The target is an endonuclease from Thermococcaceae, with this sequence: MKVKTLTRELVTLATDLGLEAVPEYRTGDGTRIDVAVLKDGEKLLAIELENSYKWIRQRIVYNIVKASRAGFPELWIVYPFQAPSLGWIEEYAEELDVSISILKPEELKRALACF

The binder, a nanobody, starts out as: QVQLVESGGGPVEAGGSLRLSCAASGRISSGLVRAWFRQAPGKEREFLSVLDAVLGTVSIADSVKGRFTMSRDPAKITVYLQMNGLKPEDTAVYYCAARRGYFGGYNYYDESYYDWGQGTQVTVSS

The two are predicted to dock like this:
């Protein structure tokens, strides 16, 4: 997955859709979201580009907490490998009011266009 | 989490059509993914179609492509399975299934779905 290219494409597409995409979004508690999507100051979507299969379940849990604490109601994990089974992690996302999806890189533009 | 109720099944002659409905209630999220499966007696549950609210796409299994289509109402509460050109081989219990969020590549497996309806019987006579 070519993270820099994909990030530039996301920013371009979001702008065309009347959204603001902010790469390397800094949260109030000192963490960073790979790309945050906002509209009129409202936090809509956190996007995390995960280019490694190592510890993917643990990294997804961390990303759920990060999105929740930053006030994002929706989280997309962009992941080029086979999506892991989430099990209890999906219930955990629900408890934190975060809607989670796992997308292949090639699905990301379509998903954003339908957002 | 989400309750699903299928309806619209019943007897139909070969070559006929049926439209199945699946109404959702409970915690309906914007990322709710719904799928149709079926299970004939003595066979494994078979994927038919999925409507992905995140991607805004419908995927149909090759075995029924051209005969079955899937759609949803504008309020996103009910999904439909339109079945045309029905054959005796289509006789099965048809199930609606749901999950939150999109997981690419896993939408075709029944293990990826957490909420299931009770099913509706479709019986296609010769």

Every structure and binding effect here is computed rather than measured, and could be mistaken.

Our first trial puts aspartate in place of Leu55 in the binder's CDR2, numbering sequentially along the chain. The binder is now predicted to bind the target less readily. Leucine rests against the target's helical Glu107 and Ala111, while its backbone hydrogen-bonds to Arg110. With aspartate, no reliable pose emerges, plausibly because a greasy contact has become a negative charge beside a glutamate. The starting design remains the template, the best design so far, on which we build.

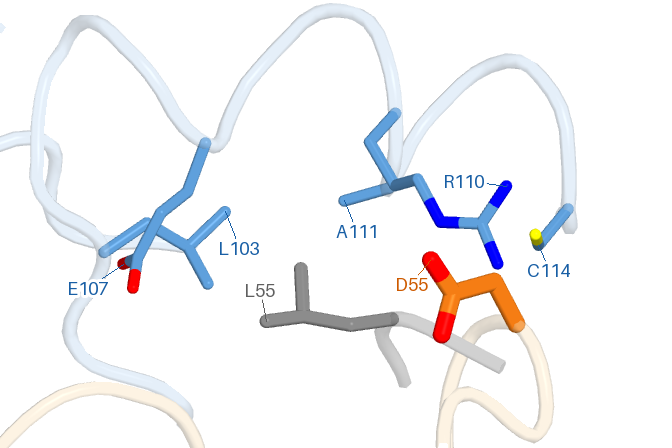
Aspartate (orange) in place of binder Leu55 (gray), overlaid on the earlier pose, with target residues including Glu107, Arg110 and Ala111 in blue. Dashes in these pictures mark polar contacts in a single prediction; a bond that most other predictions lack is treated as absent in the text.

Now take serine in place of Gly104, in the binder's CDR3: a large gain in predicted affinity. Glycine only grazes the target's Ile102. Serine forms a backbone-to-backbone hydrogen bond with that strand residue and also bonds to target Glu107, so its small hydroxyl side chain may hold the loop in register. Elsewhere, binder Gln1, Arg100 and Tyr106 gain hydrogen bonds to target Glu94, Ser99 and Ser85, respectively. This mutation joins the template.

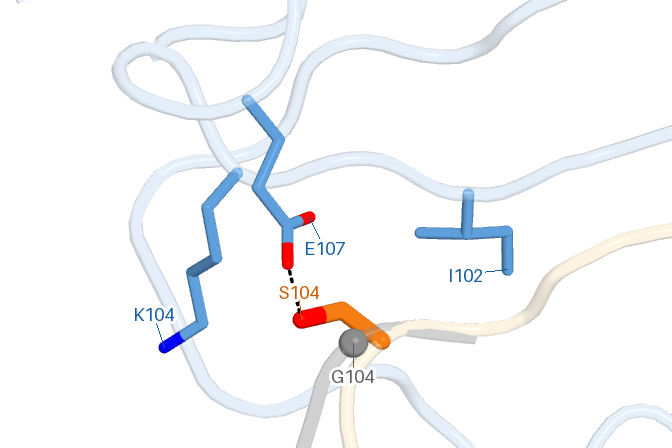
Serine in place of binder Gly104, with target Ile102, Lys104 and Glu107.

Tryptophan in place of Gly101, in the same loop, is expected to make the binder far inferior to the template. Glycine just brushes the target's Ile100 and Ser101, whereas the indole lies against Ser101 and Leu103. The binder picks up contacts at target Cys114 and Phe115, but gives up others at Glu94, Trp76 and Arg110. That pattern suggests the bulky ring shifts how the whole binder sits. We keep glycine.

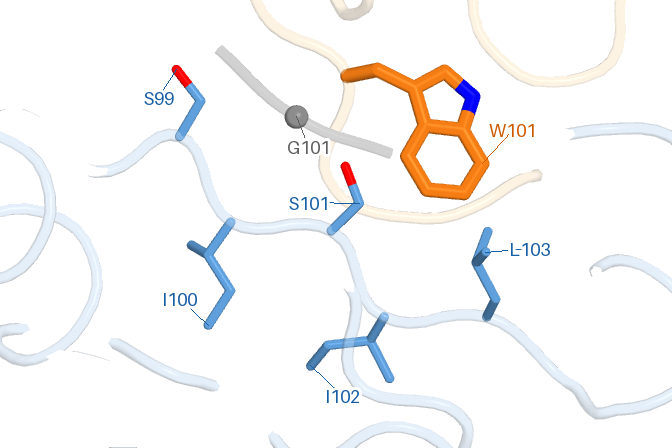
Tryptophan in place of binder Gly101, beside the target strand from Ser99 to Leu103.

With arginine in place of Ser104, the modelled binder engages the target much less readily. You might expect a positive charge to suit the target's Glu107, but where serine bonds to both Glu107 and Ile102, arginine yields no dependable pose. The long side chain probably cannot fit where the two backbones come together. Serine stays.

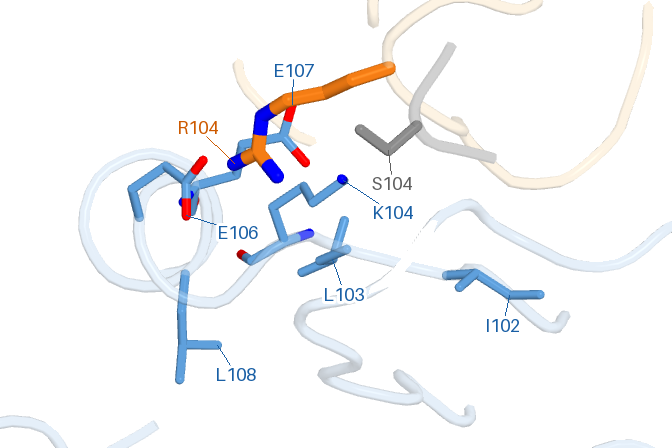
Arginine in place of binder Ser104, overlaid on the earlier pose near target Ile102, Lys104 and Glu107.

Back in CDR2, we have serine in place of Thr57: essentially no change in computed affinity. Threonine leans on the target's Arg110, and serine, one methyl group smaller, hardly reaches it. That contact seems to contribute little, and the template keeps its threonine.

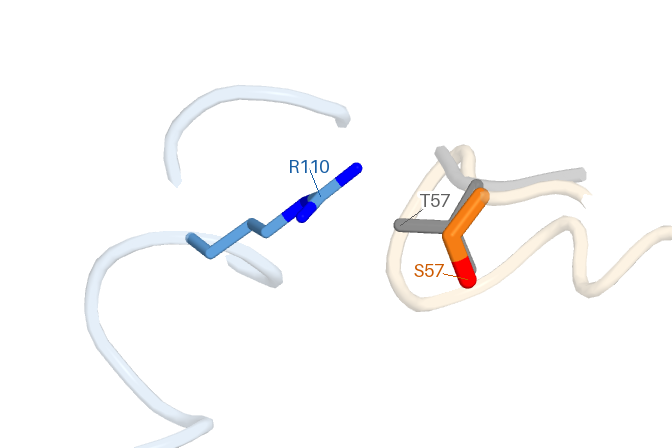
Serine in place of binder Thr57, with target Arg110.

Alanine in place of Ser104 leaves the binder far below the template in predicted binding. Only a hydroxyl is removed, yet the position loses both its bond to target Glu107 and its backbone pairing with Ile102. Binder Gln1 and Arg100 lose hydrogen bonds too, and new contacts, such as binder Ser30 against target Phe115, do not compensate. Being small is apparently insufficient here, and the hydroxyl seems to secure the pairing. We retain serine.

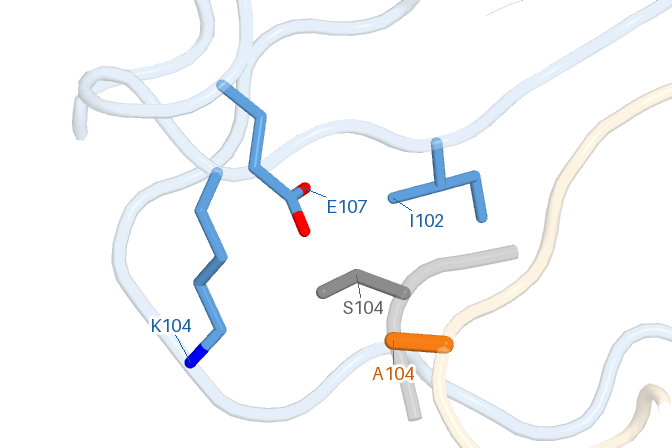
Alanine in place of binder Ser104, with target Ile102, Lys104 and Glu107.

Move to CDR1 and put aspartate in place of Ser29, and the binder is predicted to bind much less readily. Either residue only skims the target's Ser99, so the local contacts do not explain this. The visible change is at binder Arg100, which loses its packing against target Glu94 and its backbone bond to Ser99. The new charge may disturb that arginine, though this is a guess. The mutation is dropped.

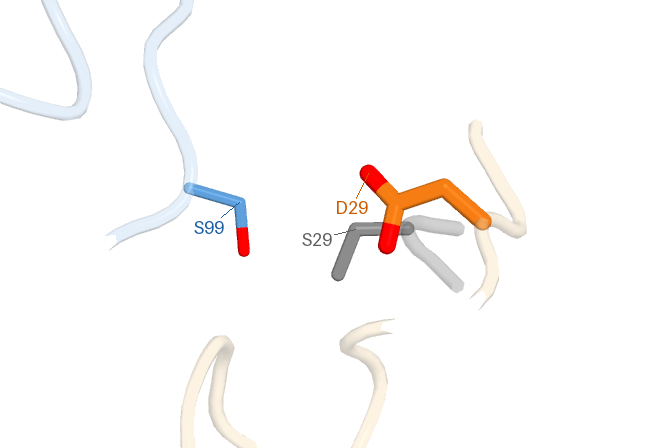
Aspartate in place of binder Ser29, with target Ser99.

The next trial is aspartate in place of Phe103, in CDR3: a large loss in predicted affinity. The phenyl ring nestles among the target's Leu86, Glu90, Ile100, Ser101 and Ile102, a largely hydrophobic patch. Aspartate gives no convincing pose. Burying a carboxylate there, next to a glutamate, would likely be costly, and phenylalanine stays.

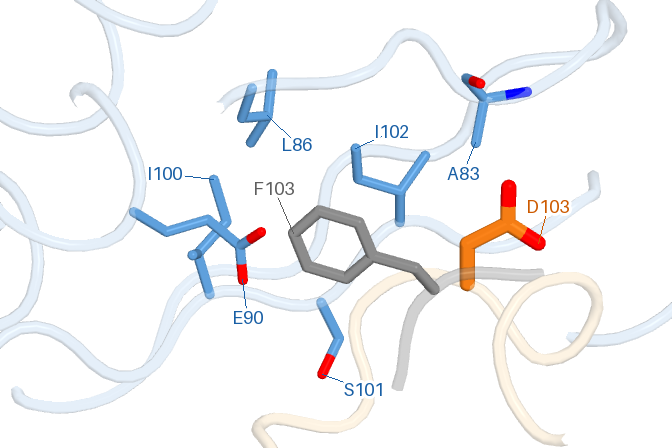
Aspartate in place of binder Phe103, overlaid on the earlier pose among target Leu86, Glu90, Ile100 and Ile102.

What about glycine in place of Phe103? In modelled binding, this too is far inferior to the template, and again no pose can be trusted. Glycine brings no charge, so repulsion alone cannot account for both results. The simplest reading is that the target's leucine and isoleucines need the ring's hydrophobic bulk against them. The template is unchanged.

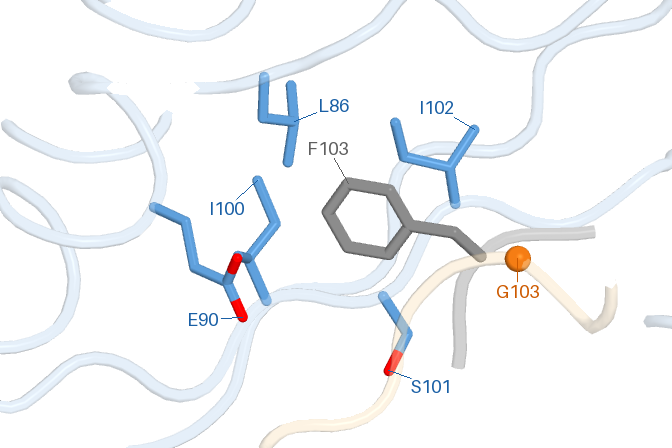
Glycine in place of binder Phe103, with target Leu86, Glu90, Ile100, Ser101 and Ile102.

With aspartate in place of Ser104, the binder is expected to bind far less readily. Serine's bonds to target Ile102 and Glu107 give way to a complex with no settled arrangement. A hydroxyl can donate a hydrogen bond to glutamate, while a carboxylate would repel it. Taken with glycine, alanine and arginine, this suggests the position needs a small, neutral donor, so serine remains.

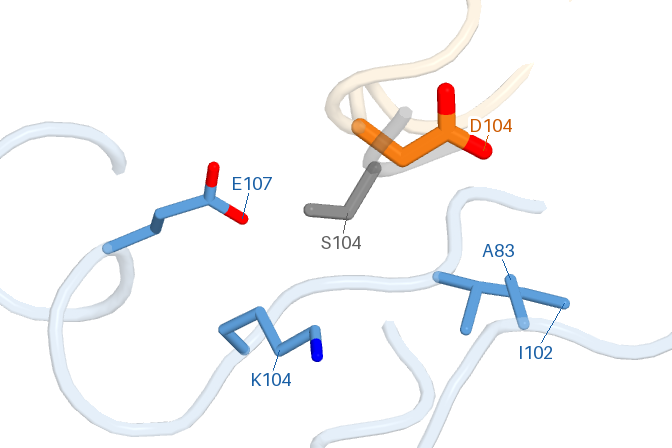
Aspartate in place of binder Ser104, overlaid on the earlier pose near target Ala83, Ile102, Lys104 and Glu107.

Further along CDR3 comes arginine in place of Tyr106: no real change in predicted affinity. Tyrosine hydrogen-bonds to the backbone of the target loop at Ala83, Pro84 and Ser85, and touches Ala83. Arginine keeps only the bond to Ala83 but stretches along the same loop. Added packing may offset the lost bonds. With nothing gained, the template keeps tyrosine.

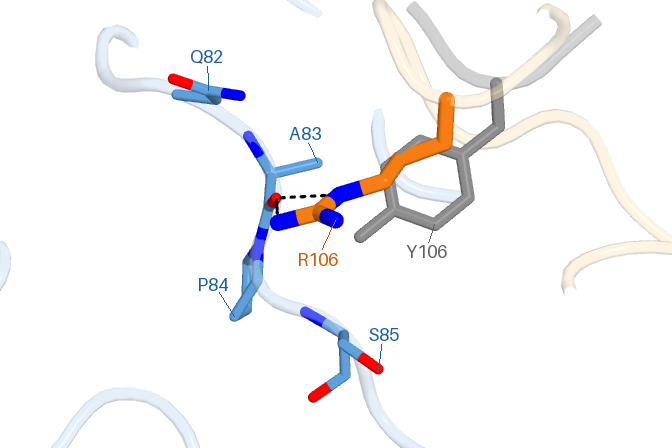
Arginine in place of binder Tyr106, beside the target loop from Gln82 to Ser85.

Phenylalanine in place of Gly101 puts the binder about on par with the template in computed binding. Where glycine makes scant contact, this ring settles against target Glu90, Ser99 and Ile100, a different spot from the one tryptophan takes. Meanwhile binder Gln1 and Arg100 lose hydrogen bonds, and binder Val54 leaves target Trp76. So a ring can fit here, but its gains and costs appear to cancel. Glycine stays.

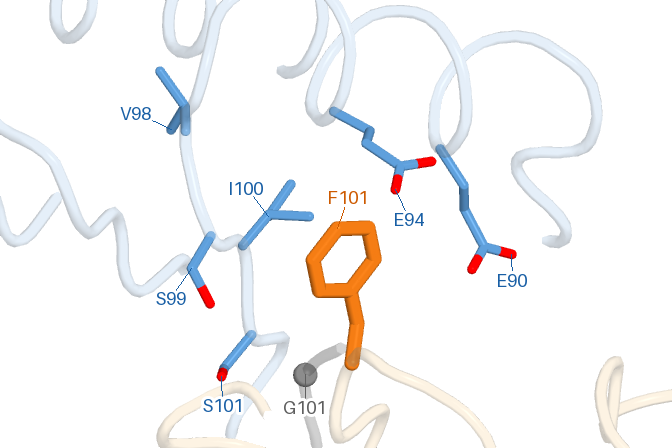
Phenylalanine in place of binder Gly101, with target Glu90, Ser99 and Ile100.

Near the end of CDR3, put histidine in place of Tyr114, and the binder is predicted to bind more readily. Tyrosine presses against the target's helical Glu90 and hydrogen-bonds to it, while histidine scarcely meets it. Over in CDR2, the backbone of binder Gly56 gains a bond to target Arg110. Perhaps the smaller ring lets the binder seat more comfortably, but the local contacts do not explain the gain. We carry histidine forward in the template.

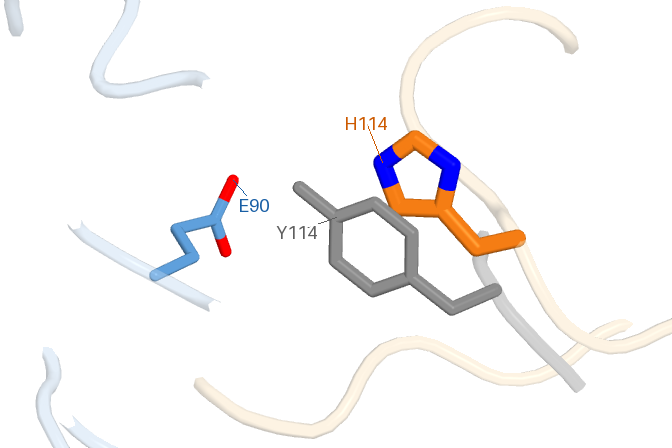
Histidine in place of binder Tyr114, with target Glu90.

On this template, we meet arginine in place of Tyr106 again: this time, a loss in predicted affinity. The exchange looks the same as before, with hydrogen bonds to the backbone of target Pro84 and Ser85 traded for packing. Those contacts cannot tell us why the outcome differs, but notice that a mutation that is neutral alongside binder Tyr114 carries a cost alongside His114. We keep Tyr106.

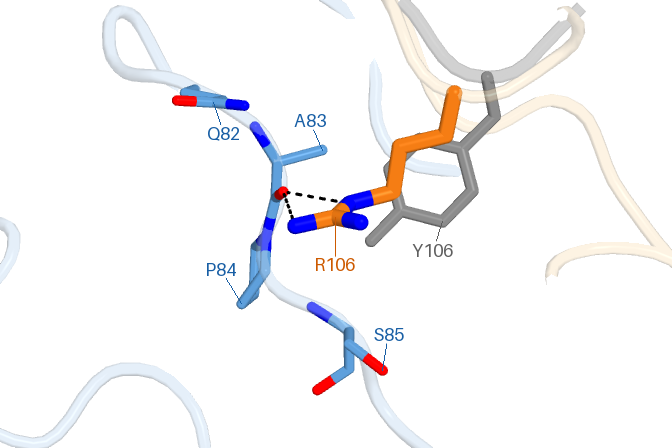
Arginine in place of binder Tyr106, with target Gln82, Ala83, Pro84 and Ser85.

Tyrosine in place of Leu55, in CDR2, is predicted to make the binder far inferior to the template. The ring lies along the target helix at Glu107, Arg110 and Ala111, but leucine's backbone bond to Arg110 disappears, as does the one from binder Gly56. Binder Tyr106 also loses its bond to target Pro84. The larger side chain may prop the loop's backbone away from the helix. Leucine stays.

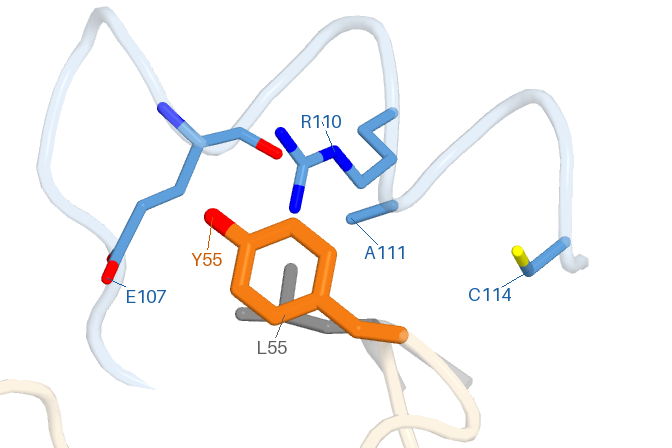
Tyrosine in place of binder Leu55, with target Glu107, Arg110, Ala111 and Cys114.

With phenylalanine in place of Tyr113, in CDR3, the modelled binder takes hold of the target more readily. Neither residue makes lasting contact with the target, so removing the hydroxyl presumably acts indirectly. In CDR1, binder Ser30 gains hydrogen bonds to target Glu74 and Trp76 and rests against Phe115. In exchange, binder Val54, Leu55 and Gly56 give up contacts with target Trp76, Ala111 and Arg110, respectively. This mutation enters the template.

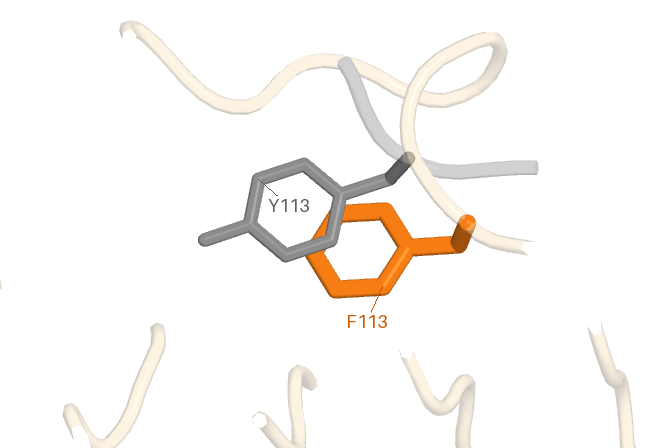
Phenylalanine in place of binder Tyr113, with no target residue near enough to be shown.

That gives us the best design overall, with serine in place of Gly104, phenylalanine in place of Tyr113 and histidine in place of Tyr114. It is predicted to bind far better than the starting design, and its interface is modelled with confidence.

Here is its sequence: QVQLVESGGGPVEAGGSLRLSCAASGRISSGLVRAWFRQAPGKEREFLSVLDAVLGTVSIADSVKGRFTMSRDPAKITVYLQMNGLKPEDTAVYYCAARRGYFSGYNYYDESFHDWGQGTQVTVSS

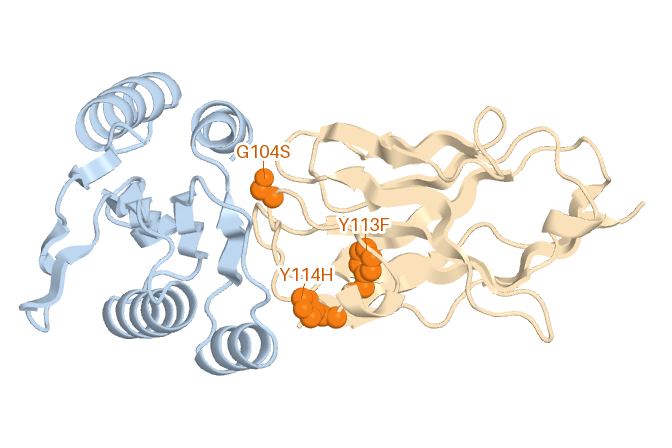
The whole final complex, with the target in pale blue, the binder in pale orange and the side chains that differ from the start as orange spheres.

So what does this target want? Above all, the predictions favor a CDR3 that pairs with the target's strand at Ile102. Binder Tyr102 and Ser104 both make that backbone pairing and both hydrogen-bond to target Glu107, and at position 104 only serine, a small neutral donor, serves well among the residues tried. Between them, binder Phe103 supplies a hydrophobic ring for target Leu86, Ile100 and Ile102.

Around that core, the predictions favor a moderately sized hydrophobic side chain, leucine, at binder position 55 against the target helix. In the final model, binder Arg27, Arg99 and Arg100 form salt bridges with the target's acidic patch of Glu90, Glu91 and Glu94, and binder Ser30 bonds to target Glu74 and Trp76, though no trial tests those binder residues. Phenylalanine at binder position 113 and histidine at 114 are preferred despite making little or no contact, and tyrosine is a safer choice than arginine at 106.

On the binder, the predictions advise against aspartate at 29, 55, 103 or 104, against removing the ring at 103 or the hydroxyl at 104, and against the bulk of tyrosine at 55, tryptophan at 101 or arginine at 104. A side chain that touches more of the target can still lower predicted affinity, so judge each mutation by what happens across the whole interface.